The target was the EIIA type-1 domain of the Bacillus subtilis beta-glucoside-specific PTS component EIIBCA: DGVFSAGVMGKGFAIEPEEGEVVSPVRGSVTTIFKTKHAIGITSDQGAEILIHIGLDTVKLEGQWFTAHIKEGDKVAPGDPLVSFDLEQIKAAGYDVITPVIVTN

The starting binder was an antibody Fv: VH: EVQLVQSGAEVKKPGSSVKVSCKASGYTSTRYFTSWVRQAPGQGLEWMGEINTESGNTYYAQKFQGRVTITADESTSTAYMELSSLRSEDTAVYYCARQELGLDGRYYWGQGTLVTVSS VL: NFMLTQPHSVSESPGKTVTISCTRSSGNIFLSSVQWYQQRPGSAPTTVIYRGDKRPSGVPDRFSGSIDSSSNSASLTISGLKTEDEADYYCQSLSDFEFYTVFGGGTKLTVL

Here is the predicted structure of the unmutated complex.
């Protein structure tokens, strides 16, 4: 659905995704793609360090149902695909898919 | 409801090993983690490690790396924790805890197994 | 690695409300699920809250869980305290990026 919830987590917000695709919110470069692909770090052209964390505790999926479309060092623009994930399988496996997007610096 | 039954209490000498079992019964799923958590007398809960029974992957707390081995036998719905090179400070109640990801994601706990290490 | 800090003990009278805090030392508590366990003397722990705010069947609705991102903490709130609530309470969460589970130090609740 198009509903998201915002929590106070420093400088950031959380999104409840309707589809299994995360895109870049900014122009910048990918600084981190975790081995399990559930989390992505981007540094914007303005120096903001952004962490996108797909779901809660999703490291426990051991990379299952996540596909990265970028690698560390890649340049990205707003809307560029970063990671696809199987929303329905992740939910069926008992995980929340709420996706925090936070500024870490 | 998932029920976890652990093997009985053990008295061990320093330098030996202990293997504790944890058998599940009732409704279960194929997606679960079995964790091992210990509690020394008068102390809090201490995570030792766990196994993803679907993948077979194991994860251990650094403190126990090299001394603990966690395994599972899906045919009997039983998980095992083996702790080697026992010391007196390993005296504790050892719990298994299972997270039922294919049900509700909740943790279910065994009754605990007292392991006493004394000379 | 991070730590989860709980008050060592809390006490309150029957019928009143108590809140037990669980503060994460680094990172963001919102990035992982938080569980709460009750342990009565001589007994195994049991789950009273899982995935932040969910109650297992059989747990009274006077138990509730919450997350406060601004203080980087989780809370267990027990309203309408009963003497049977006297127990040790532990919070627990998972590392966001390593497969590593952390328990809080535990809080002894006394109902006077």
């Amino acid at each position: 659905d198009g509903v998201f919830s915002a929590g106070v987590m420093g400088k950031g917000f959380a999104i409840e995704p309707e589809e299994g695709e995360v895109v870049s919110p900014v122009r910048g470069s990918v600084t981190t793609i975790f081995k399990t692909k559930h989390a992505i770090g981007i540094t914007s052209d303005q120096g903001a360090e952004i962490l996108i964390h797909i779901g809660l505790d999703t490291v426990k999926l051991e990379g299952q149902w996540f596909t990265a479309h970028i690698k560390e060092g890649d340049k990205v623009a707003p809307g560029d695909p970063l990671v696809s994930f199987d929303l329905e399988q992740i939910k069926a496996a008992g995980y929340d898919v709420i996706t925090p997007v936070i500024v870490t610096n | 409801e998932v029920q976890l039954v652990q093997s009985g209490a053990e008295v061990k000498k320093p330098g030996s090993s202990v293997k504790v079992s944890c058998k599940a019964s009732g409704y279960t799923s194929t997606r679960y983690f079995t964790s091992w958590v210990r509690q020394a007398p008068g102390q809090g809960l201490e995570w030792m490690g766990e196994i993803n029974t679907e993948s077979g992957n194991t994860y251990y707390a650094q403190k126990f790396q090299g001394r603990v081995t966690i395994t599972a036998d899906e045919s009997t719905s039983t998980a095992y924790m083996e702790l080697s090179s026992l010391r007196s400070e390993d005296t504790a109640v050892y719990y298994c805890a299972r997270q039922e990801l294919g049900l509700d994601g909740r943790y279910y706990w065994g009754q605990g197994t007292l392991v006493t290490v004394s000379s | 690695n991070f730590m989860l800090t709980q008050p060592h003990s809390v006490s309150e009278s029957p019928g009143k409300t108590v809140t037990i805090s669980c503060t994460r030392s680094s990172g963001n508590i919102f990035l992982s699920s938080v569980q709460w366990y009750q342990q009565r003397p001589g007994s195994a722990p049991t789950t009273v809250i899982y995935r932040g705010d969910k109650r297992p069947s059989g747990v009274p609705d006077r138990f509730s869980g919450s997350i406060d991102s601004s203080s980087n903490s989780a809370s267990l709130t027990i309203s309408g305290l009963k003497t049977e609530d006297e127990a040790d309470y532990y919070c627990q969460s998972l590392s966001d990026f390593e497969f590593y589970t952390v328990f809080g130090g535990g809080t002894k609740l006394t109902v006077l």

The site combined a nonpolar patch (Val8, Met9, Phe34, Leu51, Pro100, Ile102), a charged stretch (Asp57, Lys60, Glu62) and the segment from Ala92 to Asp96. Binder residues always carry VH or VL here, unprefixed residues are the target's, and numbering is sequential along each chain. All structures and binding outcomes came from a prediction model, and nothing was measured experimentally. Each mutant was compared with its parent, the best design up to that point.

## VH N57Y + VH Q99D

The modeled complex suggested that VH N57Y + VH Q99D slightly loosened binding. VH Tyr57 still lay against Glu62 but lacked the asparagine's hydrogen bond. VH Asp99 turned a hydrogen bond with Lys60 into a salt bridge, while VH Tyr107 lost its bond to that lysine. The new charge pair may not have repaid those losses.

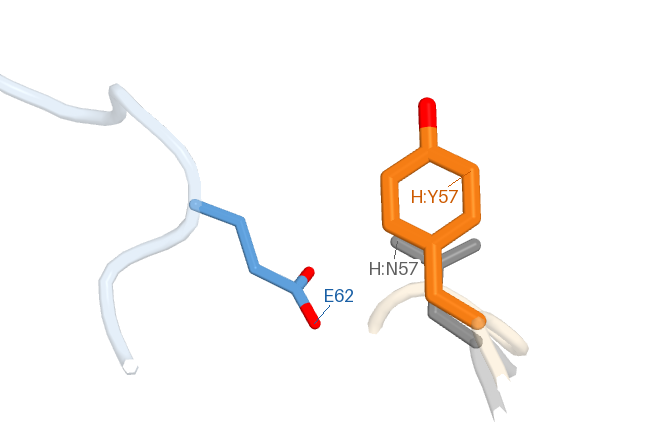
VH N57Y beside Glu62, with the old side chain gray, the new one orange and the target blue. In every panel, a dashed line is a polar contact in that particular model; only those that persist from model to model count as bonds in the text.

## VH S55D + VL L31F

Predicted binding with VH S55D + VL L31F worsened. VH Ser55 had hydrogen-bonded to Glu62, and aspartate put a like charge there instead. VL Phe31 kept the leucine's contacts, reached Leu51 and added a backbone bond with Asp57. Repulsion seemed the likelier cause, though neither replacement was tested alone.

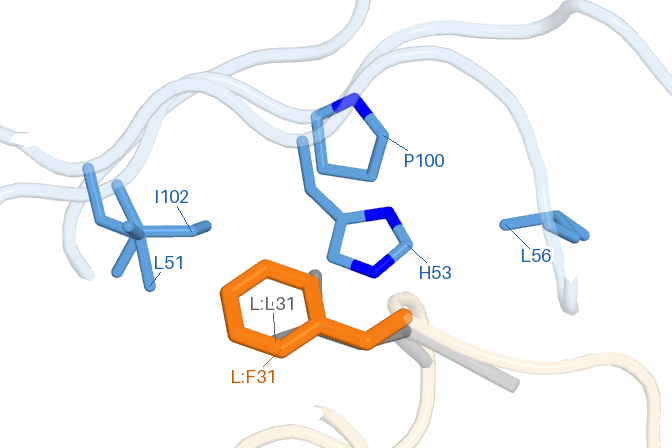
VL L31F with Leu51, His53, Leu56, Pro100 and Ile102.

## VH R31Y + VL S32H

The VH R31Y + VL S32H mutant was judged equivalent to the parent in computed binding. VL His32 hydrogen-bonded to Asp57, which the serine had only grazed. VH Tyr31, however, gave up the arginine's bond to the Ala92 backbone and its contact with Ala93. Gains and losses may have cancelled, and the parent stayed.

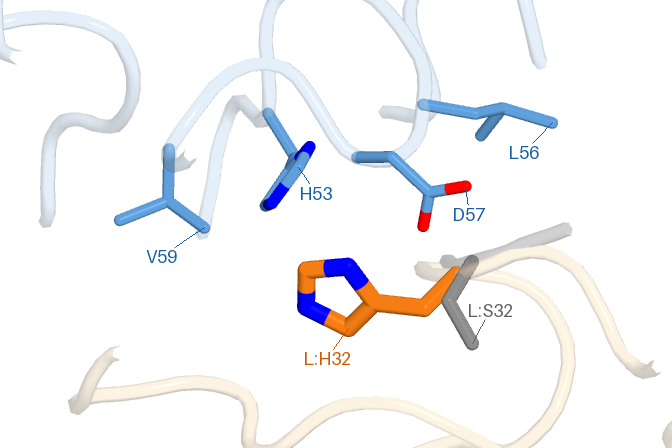
VL S32H with His53, Leu56, Asp57 and Val59.

## VH S55R + VL S33K

The binder bearing VH S55R + VL S33K was predicted to engage the target less tightly than the parent. VH Arg55 formed a salt bridge with Glu62, and VL Lys33 formed one with target Asp96, but the VL Ser33 side-chain bond to Asp57 disappeared, as did the VH Gln99 bond to Lys60. Long charged residues were perhaps poor substitutes for short, well-placed hydroxyls.

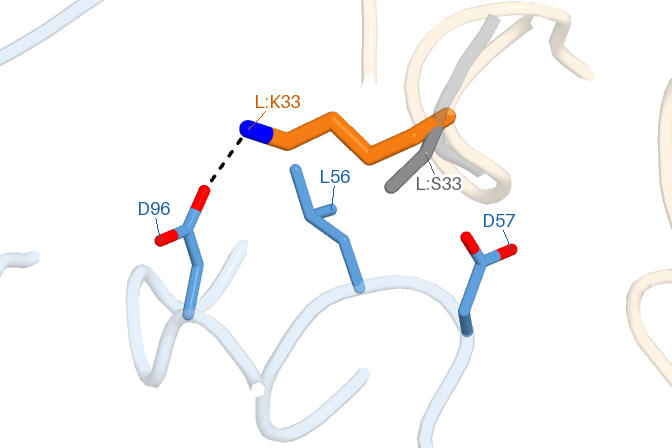
VL S33K with the target's Leu56, Asp57 and Asp96.

## VH F33H + VL S33T

Modeling suggested that VH F33H + VL S33T tightened binding, and this mutant became the parent. VH His33 rested against Lys60 as the phenylalanine had. VL Thr33 kept the serine's hydrogen bonds to Asp57 and added packing against Leu56 and Asp57, plausibly through its extra methyl group.

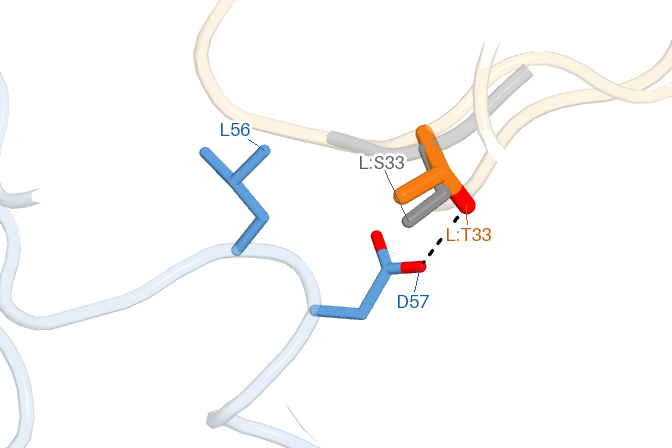
VL S33T beside Leu56 and Asp57.

## VH H33F

Computed binding held with the reversion VH H33F. Either ring lay against Lys60, which pointed to VL Thr33 as the source of the preceding gain in this background. The parent kept its histidine.

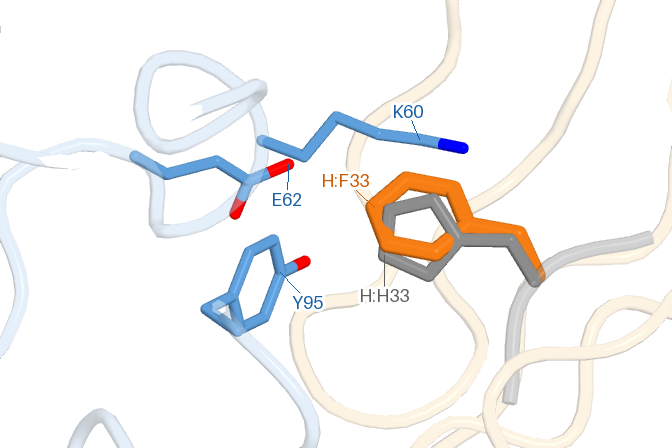
VH H33F with Lys60, Glu62 and Tyr95.

## VL F30V

Set against the parent, VL F30V was judged slightly better in predicted binding and was carried forward. The phenylalanine had pressed against Pro100 and Ile102, whereas valine only brushed them and Leu56. The contacts did not explain the gain.

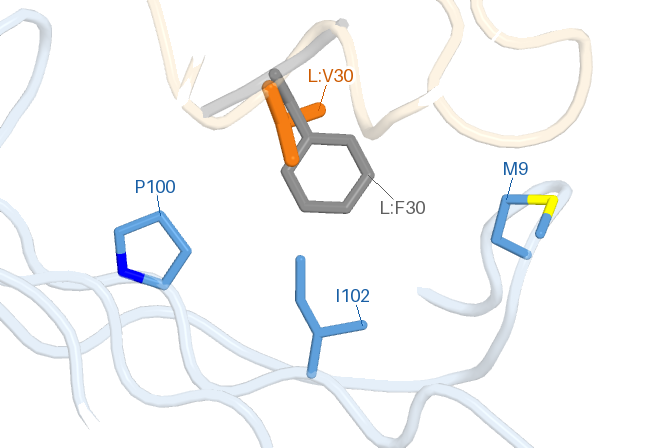
VL F30V with Met9, Pro100 and Ile102.

## VH L103E + VH G105L + VL N28F

With VH L103E + VH G105L + VL N28F, the binder was expected to hold the target slightly more tightly, and it became the parent. Neither VH position had made steady contact before. Now VH Leu105 lay against Gly94 and Tyr95, VH Glu103 skimmed Gly94, and the VH Gly102 backbone bonded to Ala93, although VH Leu101 left Tyr95. VL Phe28 kept the contact with Ile102 and reached Thr104. Broader coverage may have helped, but no single replacement could be credited.

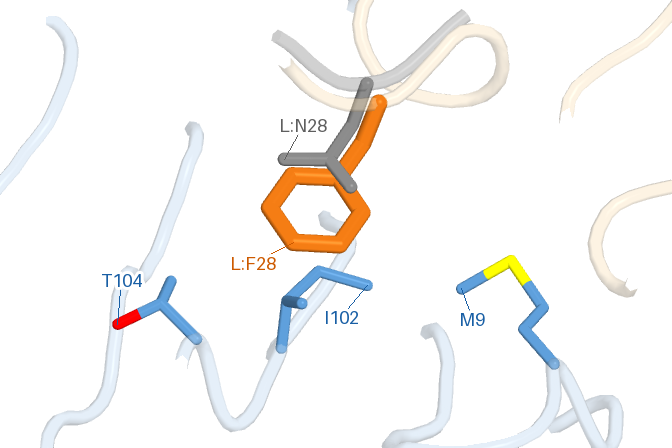
VL N28F with Met9, Ile102 and Thr104.

## VL F28N + VL F99N

The model indicated that VL F28N + VL F99N left binding about unchanged, so the parent stayed. VL Asn28 lost Thr104 but still met Ile102, and VL Asn99 still touched Lys60, which gained a hydrogen bond from VH His33. Neither aromatic ring appeared essential.

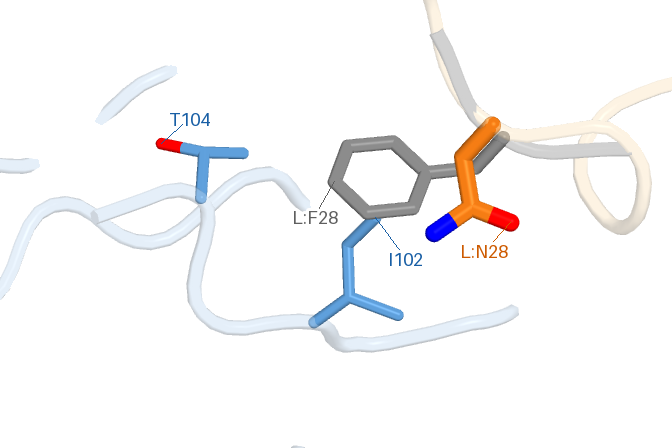
VL F28N beside Ile102 and Thr104.

## VL F28N + VL V30F

Predicted binding with VL F28N + VL V30F stayed level, and the pair was not kept. The Thr104 contact went again, while VL Phe30 added Pro100 and Ile102 to the valine's contact with Met9. A ring at either position may have covered this patch comparably.

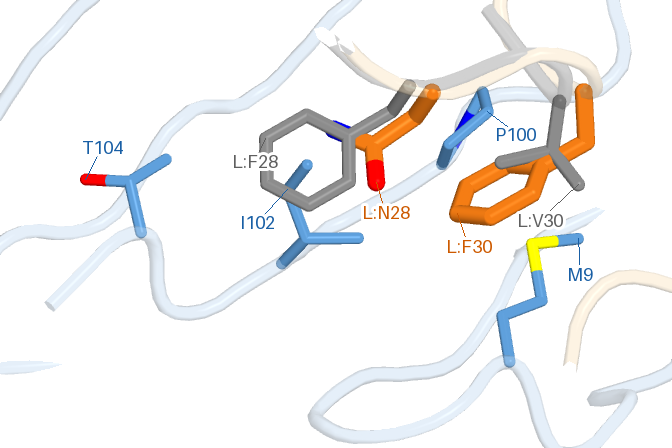
VL F28N + VL V30F with Met9, Pro100, Ile102 and Thr104.

## VL F28L + VL S32V

The VL F28L + VL S32V mutant came out equivalent in modeled binding and was set aside. VL Leu28 retained Ile102 but not Thr104, and VL Val32 remained as marginal to Leu56 and Asp57 as the serine. Both positions seemed tolerant.

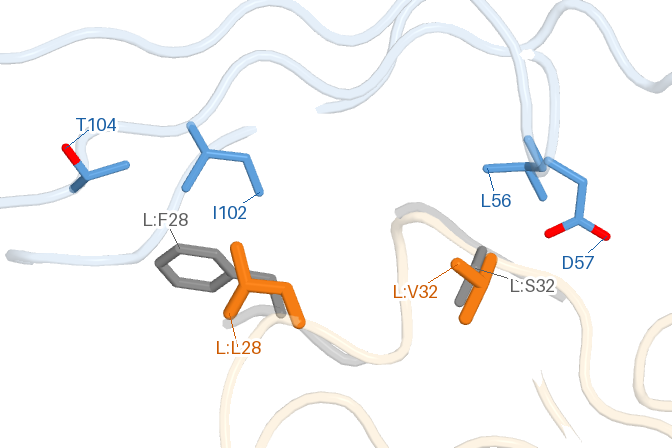
VL F28L + VL S32V with Leu56, Asp57, Ile102 and Thr104.

## VH L105M + VL L94V

The binder carrying VH L105M + VL L94V was predicted to engage as tightly as the parent, which was retained. Methionine, another flexible hydrophobe, covered Gly94 and Tyr95 as leucine had. The shorter VL Val94 kept Asp57 but lost Val59 and Lys60, a loss perhaps offset by VH Leu101 returning to Tyr95.

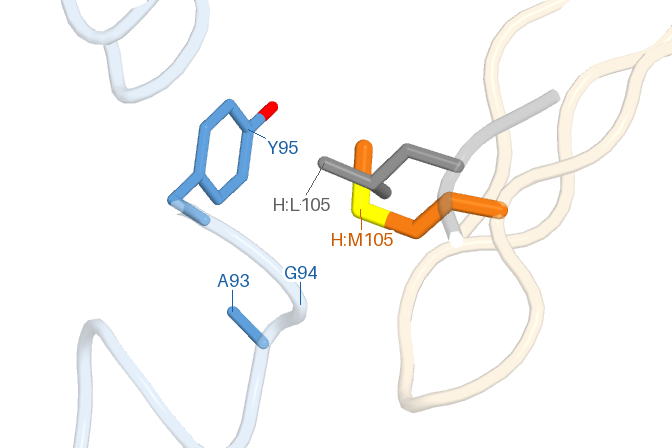
VH L105M with Ala93, Gly94 and Tyr95.

## VH H33F + VL T33S

The modeled complex suggested that VH H33F + VL T33S made no real difference to binding, and the parent stood. VH Phe33 still met Lys60. VL Ser33 lost the threonine's packing but preserved the hydrogen bonds to Asp57. Undoing this earlier gain cost little, so the methyl's value apparently depended on the surrounding sequence.

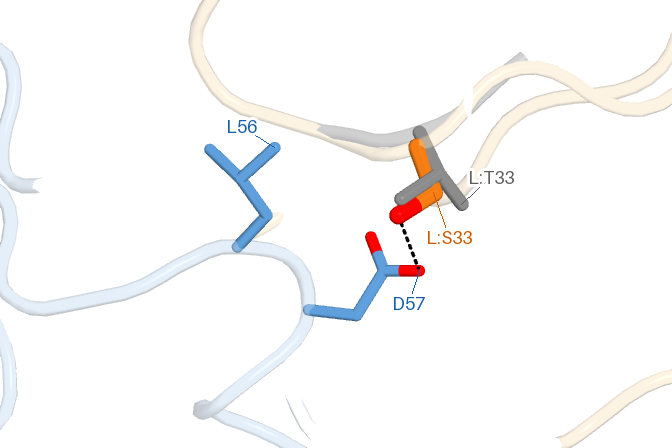
VL T33S beside Leu56 and Asp57.

## VL L94H + VL D96S

Computed binding with VL L94H + VL D96S improved slightly, making this the parent. VL His94 stayed against Asp57 and Lys60 but left Val59. The VL Ser96 backbone bonded to His53 as well as the existing partner, His38, while VL Phe97 reached Ala39 and VL Phe99 reached Glu62. CDR-L3 may have seated better, through either replacement or both.

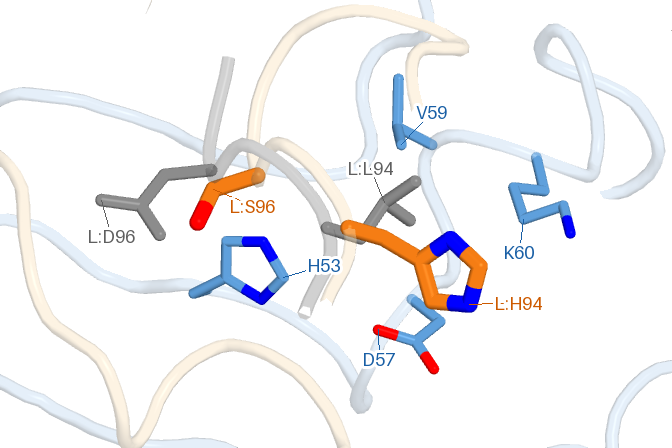
VL L94H + VL D96S with His53, Asp57, Val59 and Lys60.

## VH S55K + VL T33D

The VH S55K + VL T33D mutant was judged worse than the parent in predicted binding. VH Lys55 abandoned Glu62 for the Leu61 backbone and Gln64. VL Asp33 kept the backbone bond to Asp57 but confronted it with a carboxylate in place of a hydrogen-bonding hydroxyl. Either change could have hurt.

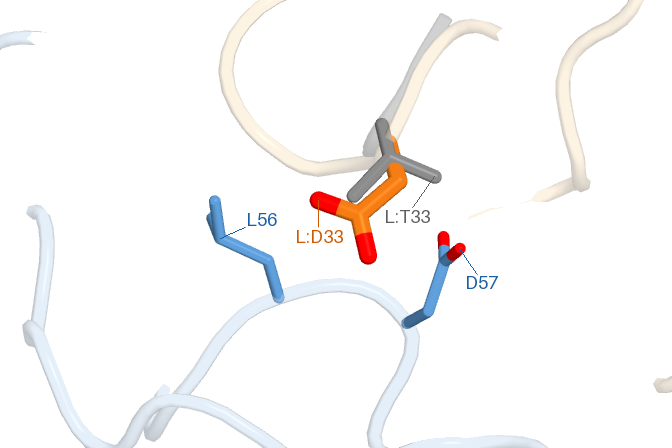
VL T33D beside Leu56 and Asp57.

## VH N57H + VL F28K

The binder bearing VH N57H + VL F28K was expected to bind as tightly as the parent and was not adopted. VH His57 preserved the asparagine's hydrogen bond to Glu62, which tyrosine had not. VL Lys28 kept Ile102 while losing Met9 and Thor104, again suggesting a permissive position.

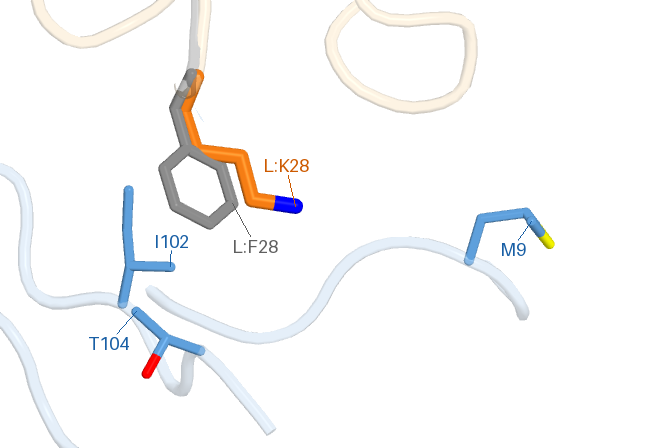
VL F28K with Met9, Ile102 and Thr104.

## The resulting design

The best design overall was: VH: EVQLVQSGAEVKKPGSSVKVSCKASGYTSTRYHTSWVRQAPGQGLEWMGEINTESGNTYYAQKFQGRVTITADESTSTAYMELSSLRSEDTAVYYCARQELGEDLRYYWGQGTLVTVSS VL: NFMLTQPHSVSESPGKTVTISCTRSSGFIVLSTVQWYQQRPGSAPTTVIYRGDKRPSGVPDRFSGSIDSSSNSASLTISGLKTEDEADYYCQSHSSFEFYTVFGGGTKLTVL

It carried VH F33H + VH L103E + VH G105L and VL N28F + VL F30V + VL S33T + VL L94H + VL D96S. Although most steps were slight, its predicted binding was far better than that of the starting Fv, and its interface was modeled with confidence.

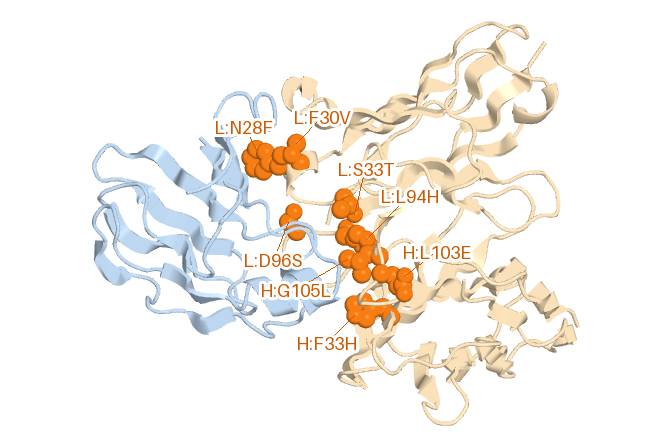
The final complex, with the target pale blue, the binder pale orange and side chains that differ from the start as orange spheres.

The predictions favored neutral hydrogen-bond donors facing the target's Asp57 and Glu62. Asp57 was best served by threonine or serine at VL 33. Glu62 suited serine at VH 55 and asparagine or histidine at VH 57, supported by VH Asn52 and VH Tyr59. Lys60 was held by VH Glu50, VH Gln99 and VH Tyr107, with either ring at VH 33.

VL Leu31 and VL Phe97 covered the nonpolar patch, and leucine or methionine at VH 105 covered Gly94 and Tyr95. VL His94 with VL Ser96 was slightly favored. Several of these residues, including VH Glu50 and VL Phe97, were never varied, so their importance was inferred from contacts alone. VL 28 and VL 32 accepted varied side chains, and VL 30 did not need a large one.

The changes to avoid were charged residues of either sign at VH 55 or VL 33. They were only tried alongside other replacements, but every mutant carrying one was predicted to bind worse, even when it gained salt bridges.